The target, proteasome assembly chaperone 3 from Nitrososphaeria: MLIEKEFTVASRSFRLRLLKYANGCVLSLSEGSEDRLAGLHLTLKQEKNLTSTTIIPDRYGEVLLEILGQILANHISGILITTLYLRSTLSSEEVSQILNNLNSILSGPTKS

The starting binder, a nanobody: QVQLVESGGGLVQAGGSLRLSCAASGYTDSILYVGWYRQAPGKERELVAGILFGGGGTYYADSVKGRFTISRDNAKNTVYLQMNSLKPEDTAVYYCAALVQLGGYKMYWGQGTQVTVSS

Here is the predicted structure of the unmutated complex.
């Protein structure tokens, strides 16, 4: 099952894609009109156990990549794959809005 | 709401050390991440170091690796940035920021503390 969301923060456009599987998911965040892969992170969530590693680091979204994995693990168990492509570093507002958009596709609409 | 207060900035000679503190209050159990950021005159604000509260690791910008250490108090309400071997290029206003989840995600910022490293 694929869920997509496009949004804009301060003139930068983003697209989230969440592909759900019976035993996990693939989440991608891409900036701009073209879907690209750059950072790659793996999270393994089984019951209360969480193990994660960054497979391909990203100079613009290294912290965000880890945060995305932790948020996914609060909602989805199994093999959680996260990838992202960013054109430049993110402001705090951009980080917050990206995470709020992710939350809306994981938990339903956010009230902000 | 979360409130953050930075302290520990000042003037120091190159090669010296400073320890910054970020004291958090309000909804502190909802903090997921705290980062130290800095902004030098004429530059964009940049992430210097970060710590994930949910069992993740720490992050350091390449320019500060081996010199700066981020740590967290056992009480979970204060995050520190130990800055060793300071260089003039470390001169900036340093801010702490907390990513908080209360229904939605929001970054809260402190007021900033000035660090000036003289040669």
């Amino acid at each position: 099952m694929l869920i997509e969301k496009e949004f804009t923060v301060a003139s930068r456009s983003f697209r989230l894609r969440l592909l759900k599987y019976a035993n996990g998911c693939v989440l991608s965040l891409s900036e701009g009109s073209e879907d690209r892969l750059a950072g790659l992170h793996l999270t393994l969530k089984q019951e209360k156990n969480l193990t994660s590693t960054t497979i391909i680091p990203d100079r613009y979204g290294e912290v965000l990549l880890e945060i995305l994995g932790q948020i996914l693990a609060n909602h989805i168990s199994g093999i959680l794959i996260t990838t992202l492509y960013l054109r430049s570093t993110l402001s705090s507002e951009e980080v917050s809005q990206i995470l709020n958009n992710l939350n809306s596709i994981l938990s339903g609409p956010t009230k902000s | 709401q979360v409130q953050l207060v930075e302290s520990g900035g000042g003037l120091v000679q190159a090669g010296g050390s400073l320890r910054l503190s970020c004291a958090a209050s309000g909804y502190t159990d909802s903090i997921l991440y705290v980062g130290w950021y800095r902004q030098a005159p004429g530059k964009e604000r940049e992430l210097v170091a970060g710590i994930l509260f949910g069992g993740g690791g720490t992050y350091y910008a390449d320019s500060v690796k081996g010199r700066f250490t981020i740590s967290r108090d056992n009480a979970k309400n204060t995050v520190y940035l130990q800055m060793n071997s300071l260089k003039p290029e470390d001169t900036a206003v340093y801010y702490c920021a907390a990513l908080v989840q209360l229904g939605g995600y929001k970054m809260y910022w402190g007021q900033g503390t000035q660090v000036t490293v003289s040669s």

The site is mostly helical. One stretch of the target supplies Glu62, Val63, Glu66, Ile67, Gln70 and Ile71, another supplies Ser92, Val95, Ser96, Leu99, Asn100 and Asn103, and strand residues Leu50, Ser52, Thr53 and Thr54 complete it. Numbering is sequential along each chain, without an antibody scheme. All structures and binding changes here are a computational model's predictions, not measurements.

Each variant is built on the running best and compared with it. Swapped residues always belong to the binder, and the partners they touch belong to the target.

## Variant 1: positions 52 and 57

In CDR2, phenylalanine goes in place of Leu52, which packs against the target's Glu66 and Ile67, and arginine in place of Gly57, which only grazes Glu66. The pair is predicted to boost binding, and the variant becomes the running best.

Phe52 keeps both partners and adds Val63. Arg57 forms a salt bridge with Glu66 and hydrogen bonds to Ser52, including its backbone. Wider hydrophobic cover and charge pairing could each help, but their shares cannot be separated.

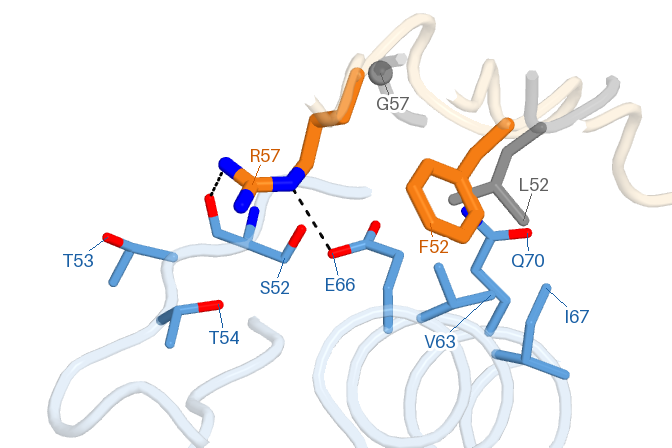
Phenylalanine in place of Leu52 and arginine in place of Gly57, with old side chains gray, new ones orange, and target residues such as Ser52, Val63 and Glu66 blue. These views use one predicted model apiece and draw its polar contacts as dashes; only those that persist from model to model count as bonds in the text.

## Variant 2: positions 33, 54, 57 and 105

This variant has phenylalanine in place of Tyr33, leucine in place of Gly54, serine in place of Arg57 and phenylalanine in place of Tyr105. Tyr33, in CDR1, rests on the target's Val63 and Ile67, Gly54 makes a backbone hydrogen bond to Gln70, and Arg57 holds Ser52 and Glu66. Tyr105, in CDR3, lies against Ile71, Leu99, Asn100 and Asn103, with backbone hydrogen bonds to Ser96 and Asn100.

The variant is predicted to bind far worse. Both new rings keep their packing partners and Leu54 reaches Leu50, but the bond to Ser96 goes. Ser57 retains only a hydrogen bond to Glu66, making the lost salt bridge one plausible cost.

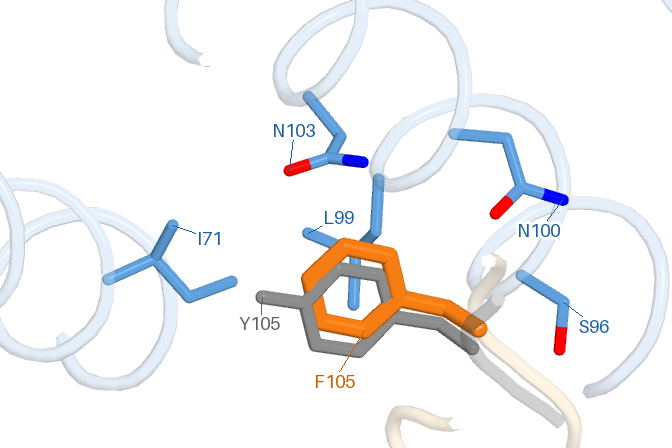
Phenylalanine in place of Tyr105, beside the target's Ile71, Ser96, Leu99 and Asn100.

## Variant 3: positions 54 and 105

Two of those swaps return: leucine in place of Gly54, the partner of the target's Gln70, and phenylalanine in place of Tyr105, which spans Ile71 to Asn103. Together they are predicted to diminish binding.

Again Leu54 packs on Leu50 and Gln70, and Phe105 lacks the bond to Ser96. The drop is smaller than in variant 2, suggesting that the swap at 33, at 57 or both added to that loss.

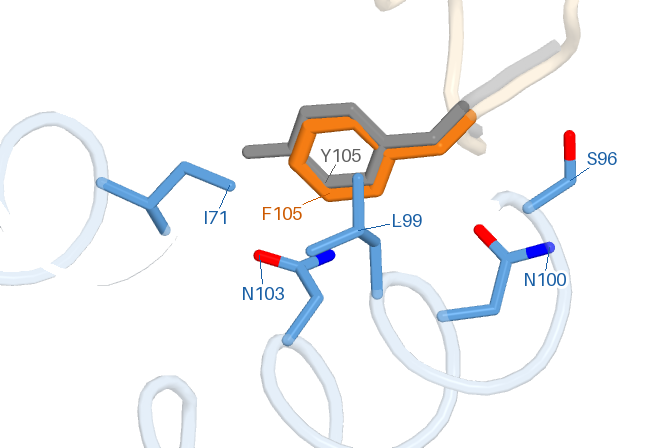
Phenylalanine in place of Tyr105, among the target's Ile71, Leu99, Asn100 and Asn103.

## Variant 4: position 33

Valine in place of Tyr33 changes a residue that covers the target's Val63 and Ile67. The prediction is for worse binding. Val33 hardly reaches Ile67 and leaves Val63 altogether, so it is probably too short for this hydrophobic patch.

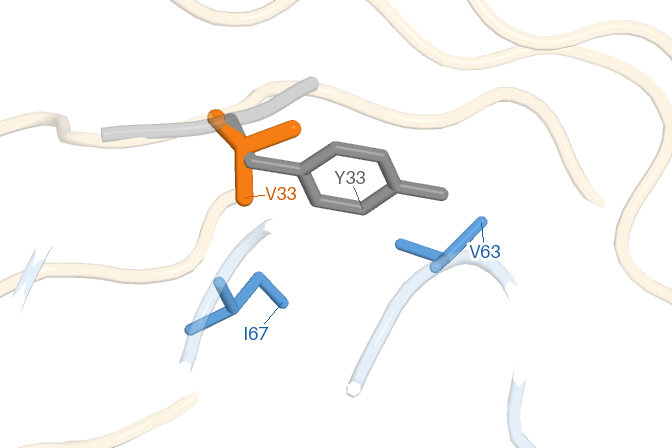
Valine in place of Tyr33, with the target's Val63 and Ile67.

## Variant 5: positions 52 and 105

Histidine goes in place of Phe52, which touches the target's Val63, Glu66 and Ile67, and phenylalanine in place of Tyr105, beside Ile71 and Leu99. This combination is predicted to diminish binding sharply.

His52 loses Val63, and Phe105 loses the Ser96 bond. Elsewhere, Gly54 lets go of Gln70 and Arg57 stops packing on Ser52. A polar ring may sit poorly against Ile67, though histidine is not tested alone.

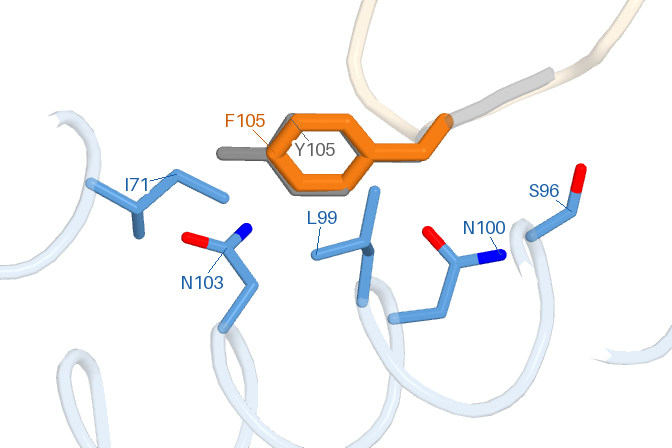
Phenylalanine in place of Tyr105, near the target's Ile71, Ser96 and Leu99.

## Variant 6: positions 33 and 105

Arginine goes in place of both Tyr33, on the target's Val63 and Ile67, and Tyr105, on Ile71, Leu99 and the nearby asparagines. Predicted binding is far worse, and the model cannot place the binder reliably. A likely cause is that flexible, charged side chains replace rings over largely hydrophobic surface.

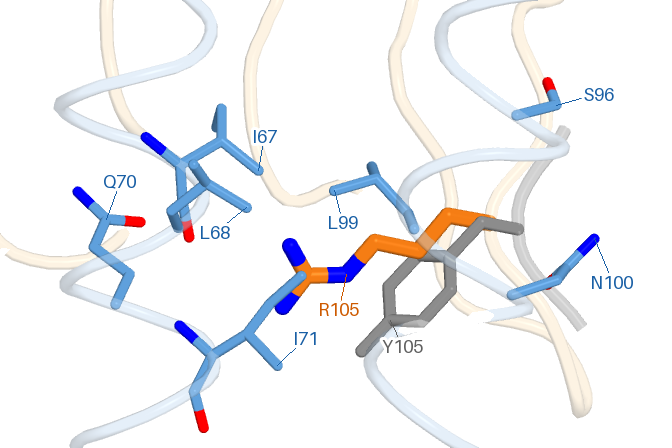
Arginine in place of Tyr105, laid onto the earlier design's pose near the target's Ile67, Ile71 and Leu99.

## Variant 7: positions 33, 57, 105 and 107

The swaps are phenylalanine in place of Tyr33, glycine in place of Arg57, leucine in place of Tyr105 and aspartate in place of Met107. The first three old residues cover the target's Val63, Glu66 and Ile71, among others. Met107, in CDR3, packs on Ser92 and bonds to Ser96 through its backbone.

The set is predicted to diminish binding greatly, and no dependable pose emerges. Removing a cation and a ring while adding an acid offers several possible causes.

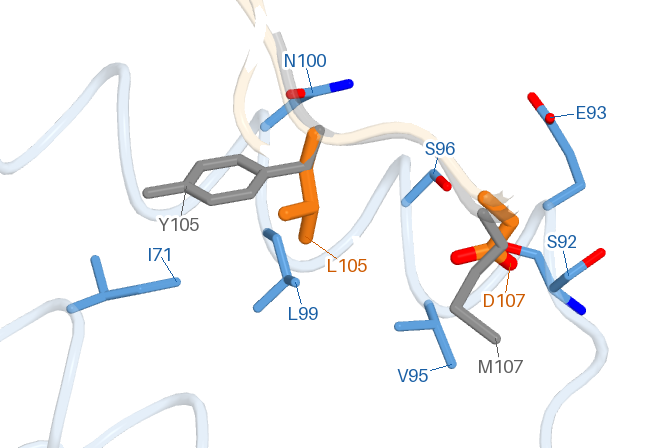
Leucine in place of Tyr105 and aspartate in place of Met107, laid onto the earlier pose by the target's Ile71, Ser92 and Glu93.

## Variant 8: position 52

Valine in place of Phe52 alters the contact with the target's Val63, Glu66 and Ile67. This variant is predicted to bind better and takes over as the running best.

Val52 touches only Glu66 and Ile67. The binder's framework residue Leu47 also leaves Val63, and Arg57 no longer packs on Ser52. These contacts do not explain the gain, but evidently position 52 need not be aromatic.

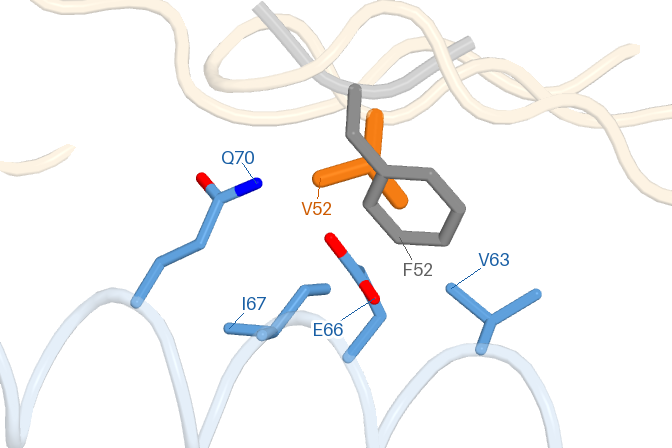
Valine in place of Phe52, facing the target's Val63, Glu66 and Ile67.

## Variant 9: positions 54 and 104

Phenylalanine goes in place of Gly54, whose backbone bonds to the target's Gln70, and serine in place of Gly104, which brushes Asn100. The two are predicted to diminish binding.

Phe54 packs on Leu50 and Gln70 but loses the backbone bond, while Ser104 stays marginal. The binder's Tyr59 gains a hydrogen bond to Glu66. As with leucine earlier, a bulky side chain at 54 may restrict a loop that suits glycine, although neither swap is isolated.

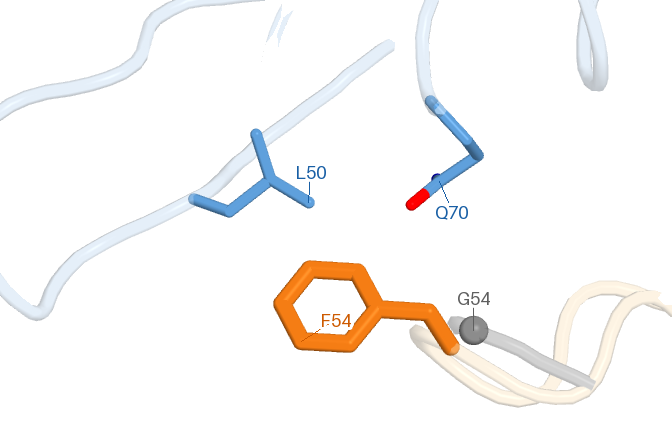
Phenylalanine in place of Gly54, next to the target's Leu50 and Gln70.

## Variant 10: positions 33, 59, 99 and 103

Here leucine is in place of Tyr33, arginine in place of both Tyr59 and Leu99, and lysine in place of Gly103. Tyr33 covers the target's Val63 and Ile67, and Tyr59 its Glu62 and Val63. The binder's Leu99 meets the target's Ile67 and Leu99, while Gly103 skims Asn103.

The variant is predicted to bind much worse, and its placement is uncertain. Arginine might suit Glu62, but a charge at binder position 99 would face hydrophobic partners, which is one possible explanation.

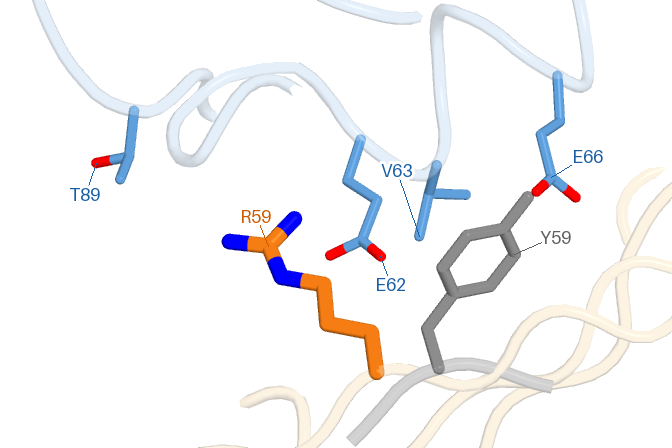
Arginine in place of Tyr59, with the target's Glu62, Val63 and Glu66.

## Variant 11: position 57

Phenylalanine goes in place of Arg57, which has a salt bridge to the target's Glu66 and hydrogen bonds to Ser52. On its own, this swap is predicted to diminish binding severely.

Phe57 still packs on Glu66, but the polar links vanish and the pose shifts. Bulk apparently cannot substitute for arginine's charge and hydrogen bond donors.

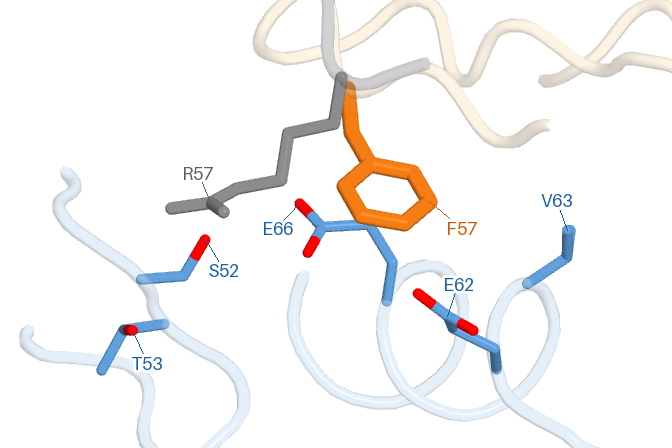
Phenylalanine in place of Arg57, near the target's Ser52 and Glu66.

## Variant 12: positions 99 and 105

Tyrosine goes in place of the binder's Leu99, and leucine in place of Tyr105. Both old residues touch the target's Leu99, the first also reaching Ile67 and the second Ile71 and the asparagines. Binding is predicted to be far worse, with no trustworthy pose. Exchanging the two shapes may spoil a fit that depends on where the ring sits.

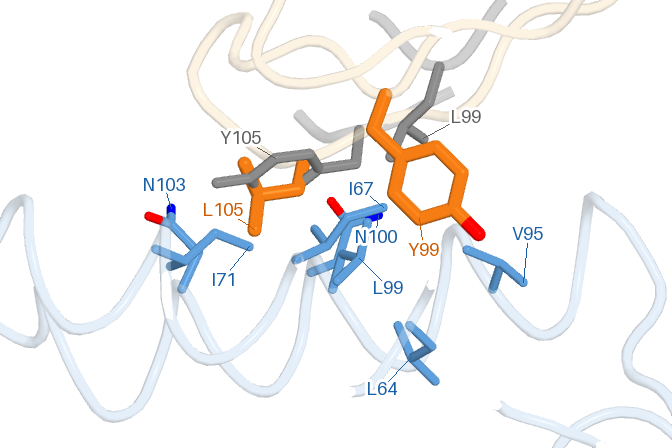
Tyrosine in place of Leu99 and leucine in place of Tyr105, around the target's Ile67, Ile71 and Leu99.

## Variant 13: position 107

Phenylalanine goes in place of Met107, which at this stage packs on the target's Ser92 and Val95 and makes a backbone bond to Ser96. The swap is predicted to boost binding and joins the running best.

Phe107 keeps both packing partners but not the hydrogen bond. A broad, rigid ring may cover this piece of helix better than flexible methionine does.

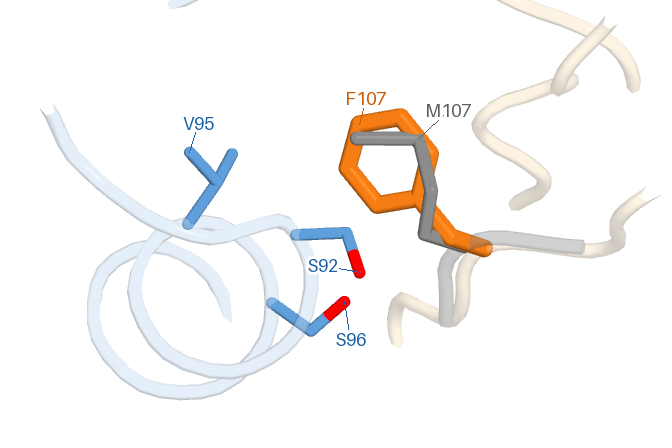
Phenylalanine in place of Met107, against the target's Ser92, Val95 and Ser96.

## Variant 14: positions 52, 55, 101 and 104

This variant puts phenylalanine in place of both Val52 and Gln101, threonine in place of Gly55 and arginine in place of Gly104. Val52 packs on the target's Glu66 and Ile67, Gly104 lightly touches Asn100, and the other two have no lasting contact. It is predicted to bind better, so all four swaps carry forward.

Phe52 regains Val63. Thr55 packs on Leu50, hydrogen bonds to Glu66 and bonds to Gln70 through its backbone. Phe101 and Arg104 only graze Asn103 and Asn100, respectively. Thr55 is an appealing explanation, being small and able to both pack and bond, but no variant isolates it.

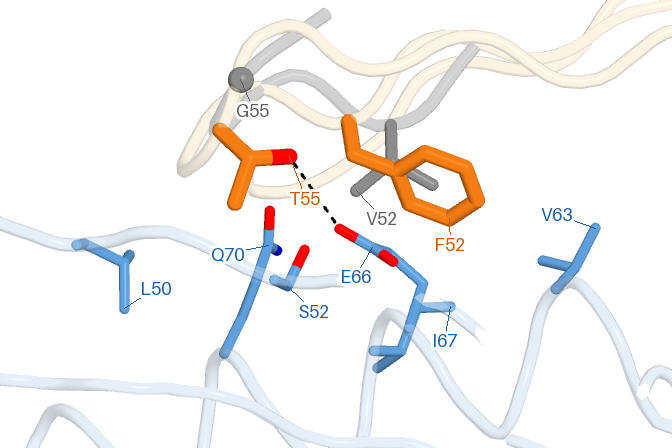
Phenylalanine in place of Val52 and threonine in place of Gly55, with the target's Leu50, Val63, Glu66 and Gln70.

## Variant 15: position 99

Phenylalanine goes in place of the binder's Leu99, which sits against the target's Ile67 and Leu99. The result is predicted to bind far worse. Phe99 has the same partners, so contacts alone do not account for this. The space may be too tight for a ring, which would also fit the tyrosine in variant 12.

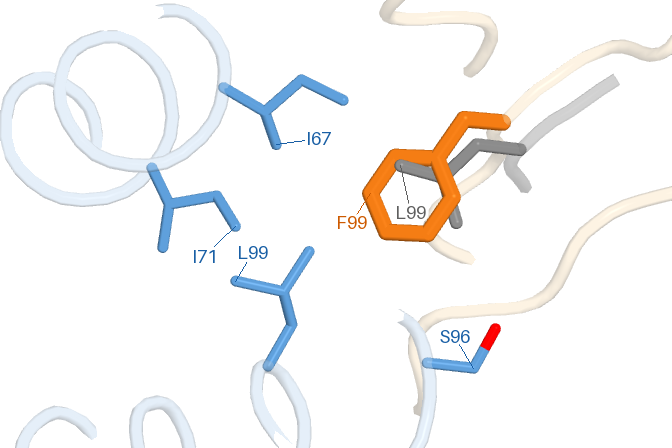
Phenylalanine in place of the binder's Leu99, by the target's Ile67, Ile71 and Leu99.

## Variant 16: positions 57 and 107

Glutamine goes in place of Arg57, now engaging only the target's Glu66, and arginine in place of Phe107, which covers Ser92 and Val95. A large loss of binding is predicted.

Gln57 touches Glu66 without a salt bridge. Arg107 hydrogen bonds to Ser92 and Ser96 and packs on the target's Leu99, but leaves Val95. Elsewhere in the binder, Phe52 gains Gln70, while Tyr105 stops packing on Asn100 and Trp109 on Ser92. The new bonds apparently do not repay the lost charge pair and packing.

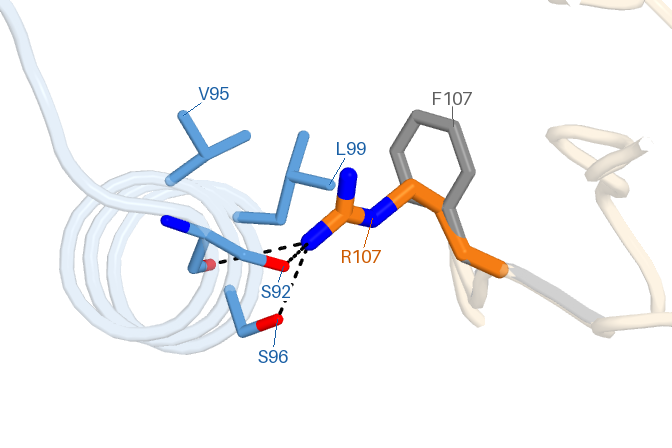
Arginine in place of Phe107, with the old binder laid onto the new pose beside the target's Ser92, Val95, Ser96 and Leu99.

## What the predictions favor

The overall best is variant 14: QVQLVESGGGLVQAGGSLRLSCAASGYTDSILYVGWYRQAPGKERELVAGIFFGTGRTYYADSVKGRFTISRDNAKNTVYLQMNSLKPEDTAVYYCAALVFLGRYKFYWGQGTQVTVSS

It differs from the start by Phe52, Thr55, Arg57, Phe101, Arg104 and Phe107. It is predicted to bind far better than the starting nanobody, and its interface is modelled with confidence.

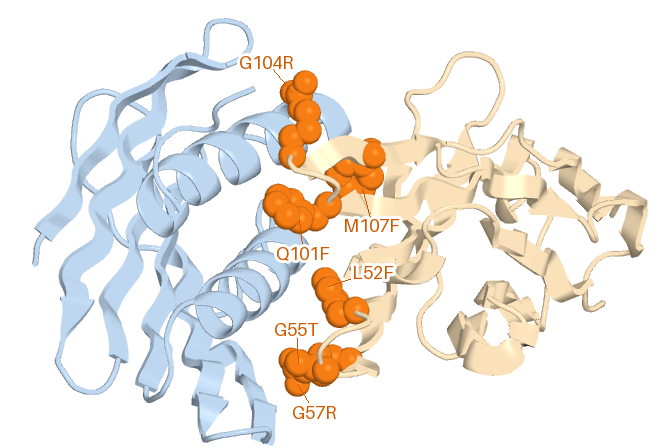
The final complex, with the target pale blue, the binder pale orange and side chains that differ from the start as orange spheres.

The predictions favor a binder that covers the target's hydrophobic helical surface and pairs a positive charge with its Glu66. On the binder, that means arginine at 57, a large ring at 33 over Val63 and Ile67, leucine at 99, and phenylalanine at 107 over Ser92 and Val95. Position 52 accepts hydrophobic side chains of different sizes. Tyr59, Leu47 and Trp109 add packing that no single swap tests.

The support for tyrosine at 105, glycine at 54 and threonine at 55 comes from combined swaps and is less certain, and Phe101 and Arg104 may simply be passengers. The predictions argue against removing the charge at 57, shortening 33 or putting a ring at 99, and more tentatively against placing charges over the hydrophobic patches at 33, 99, 105 and 107.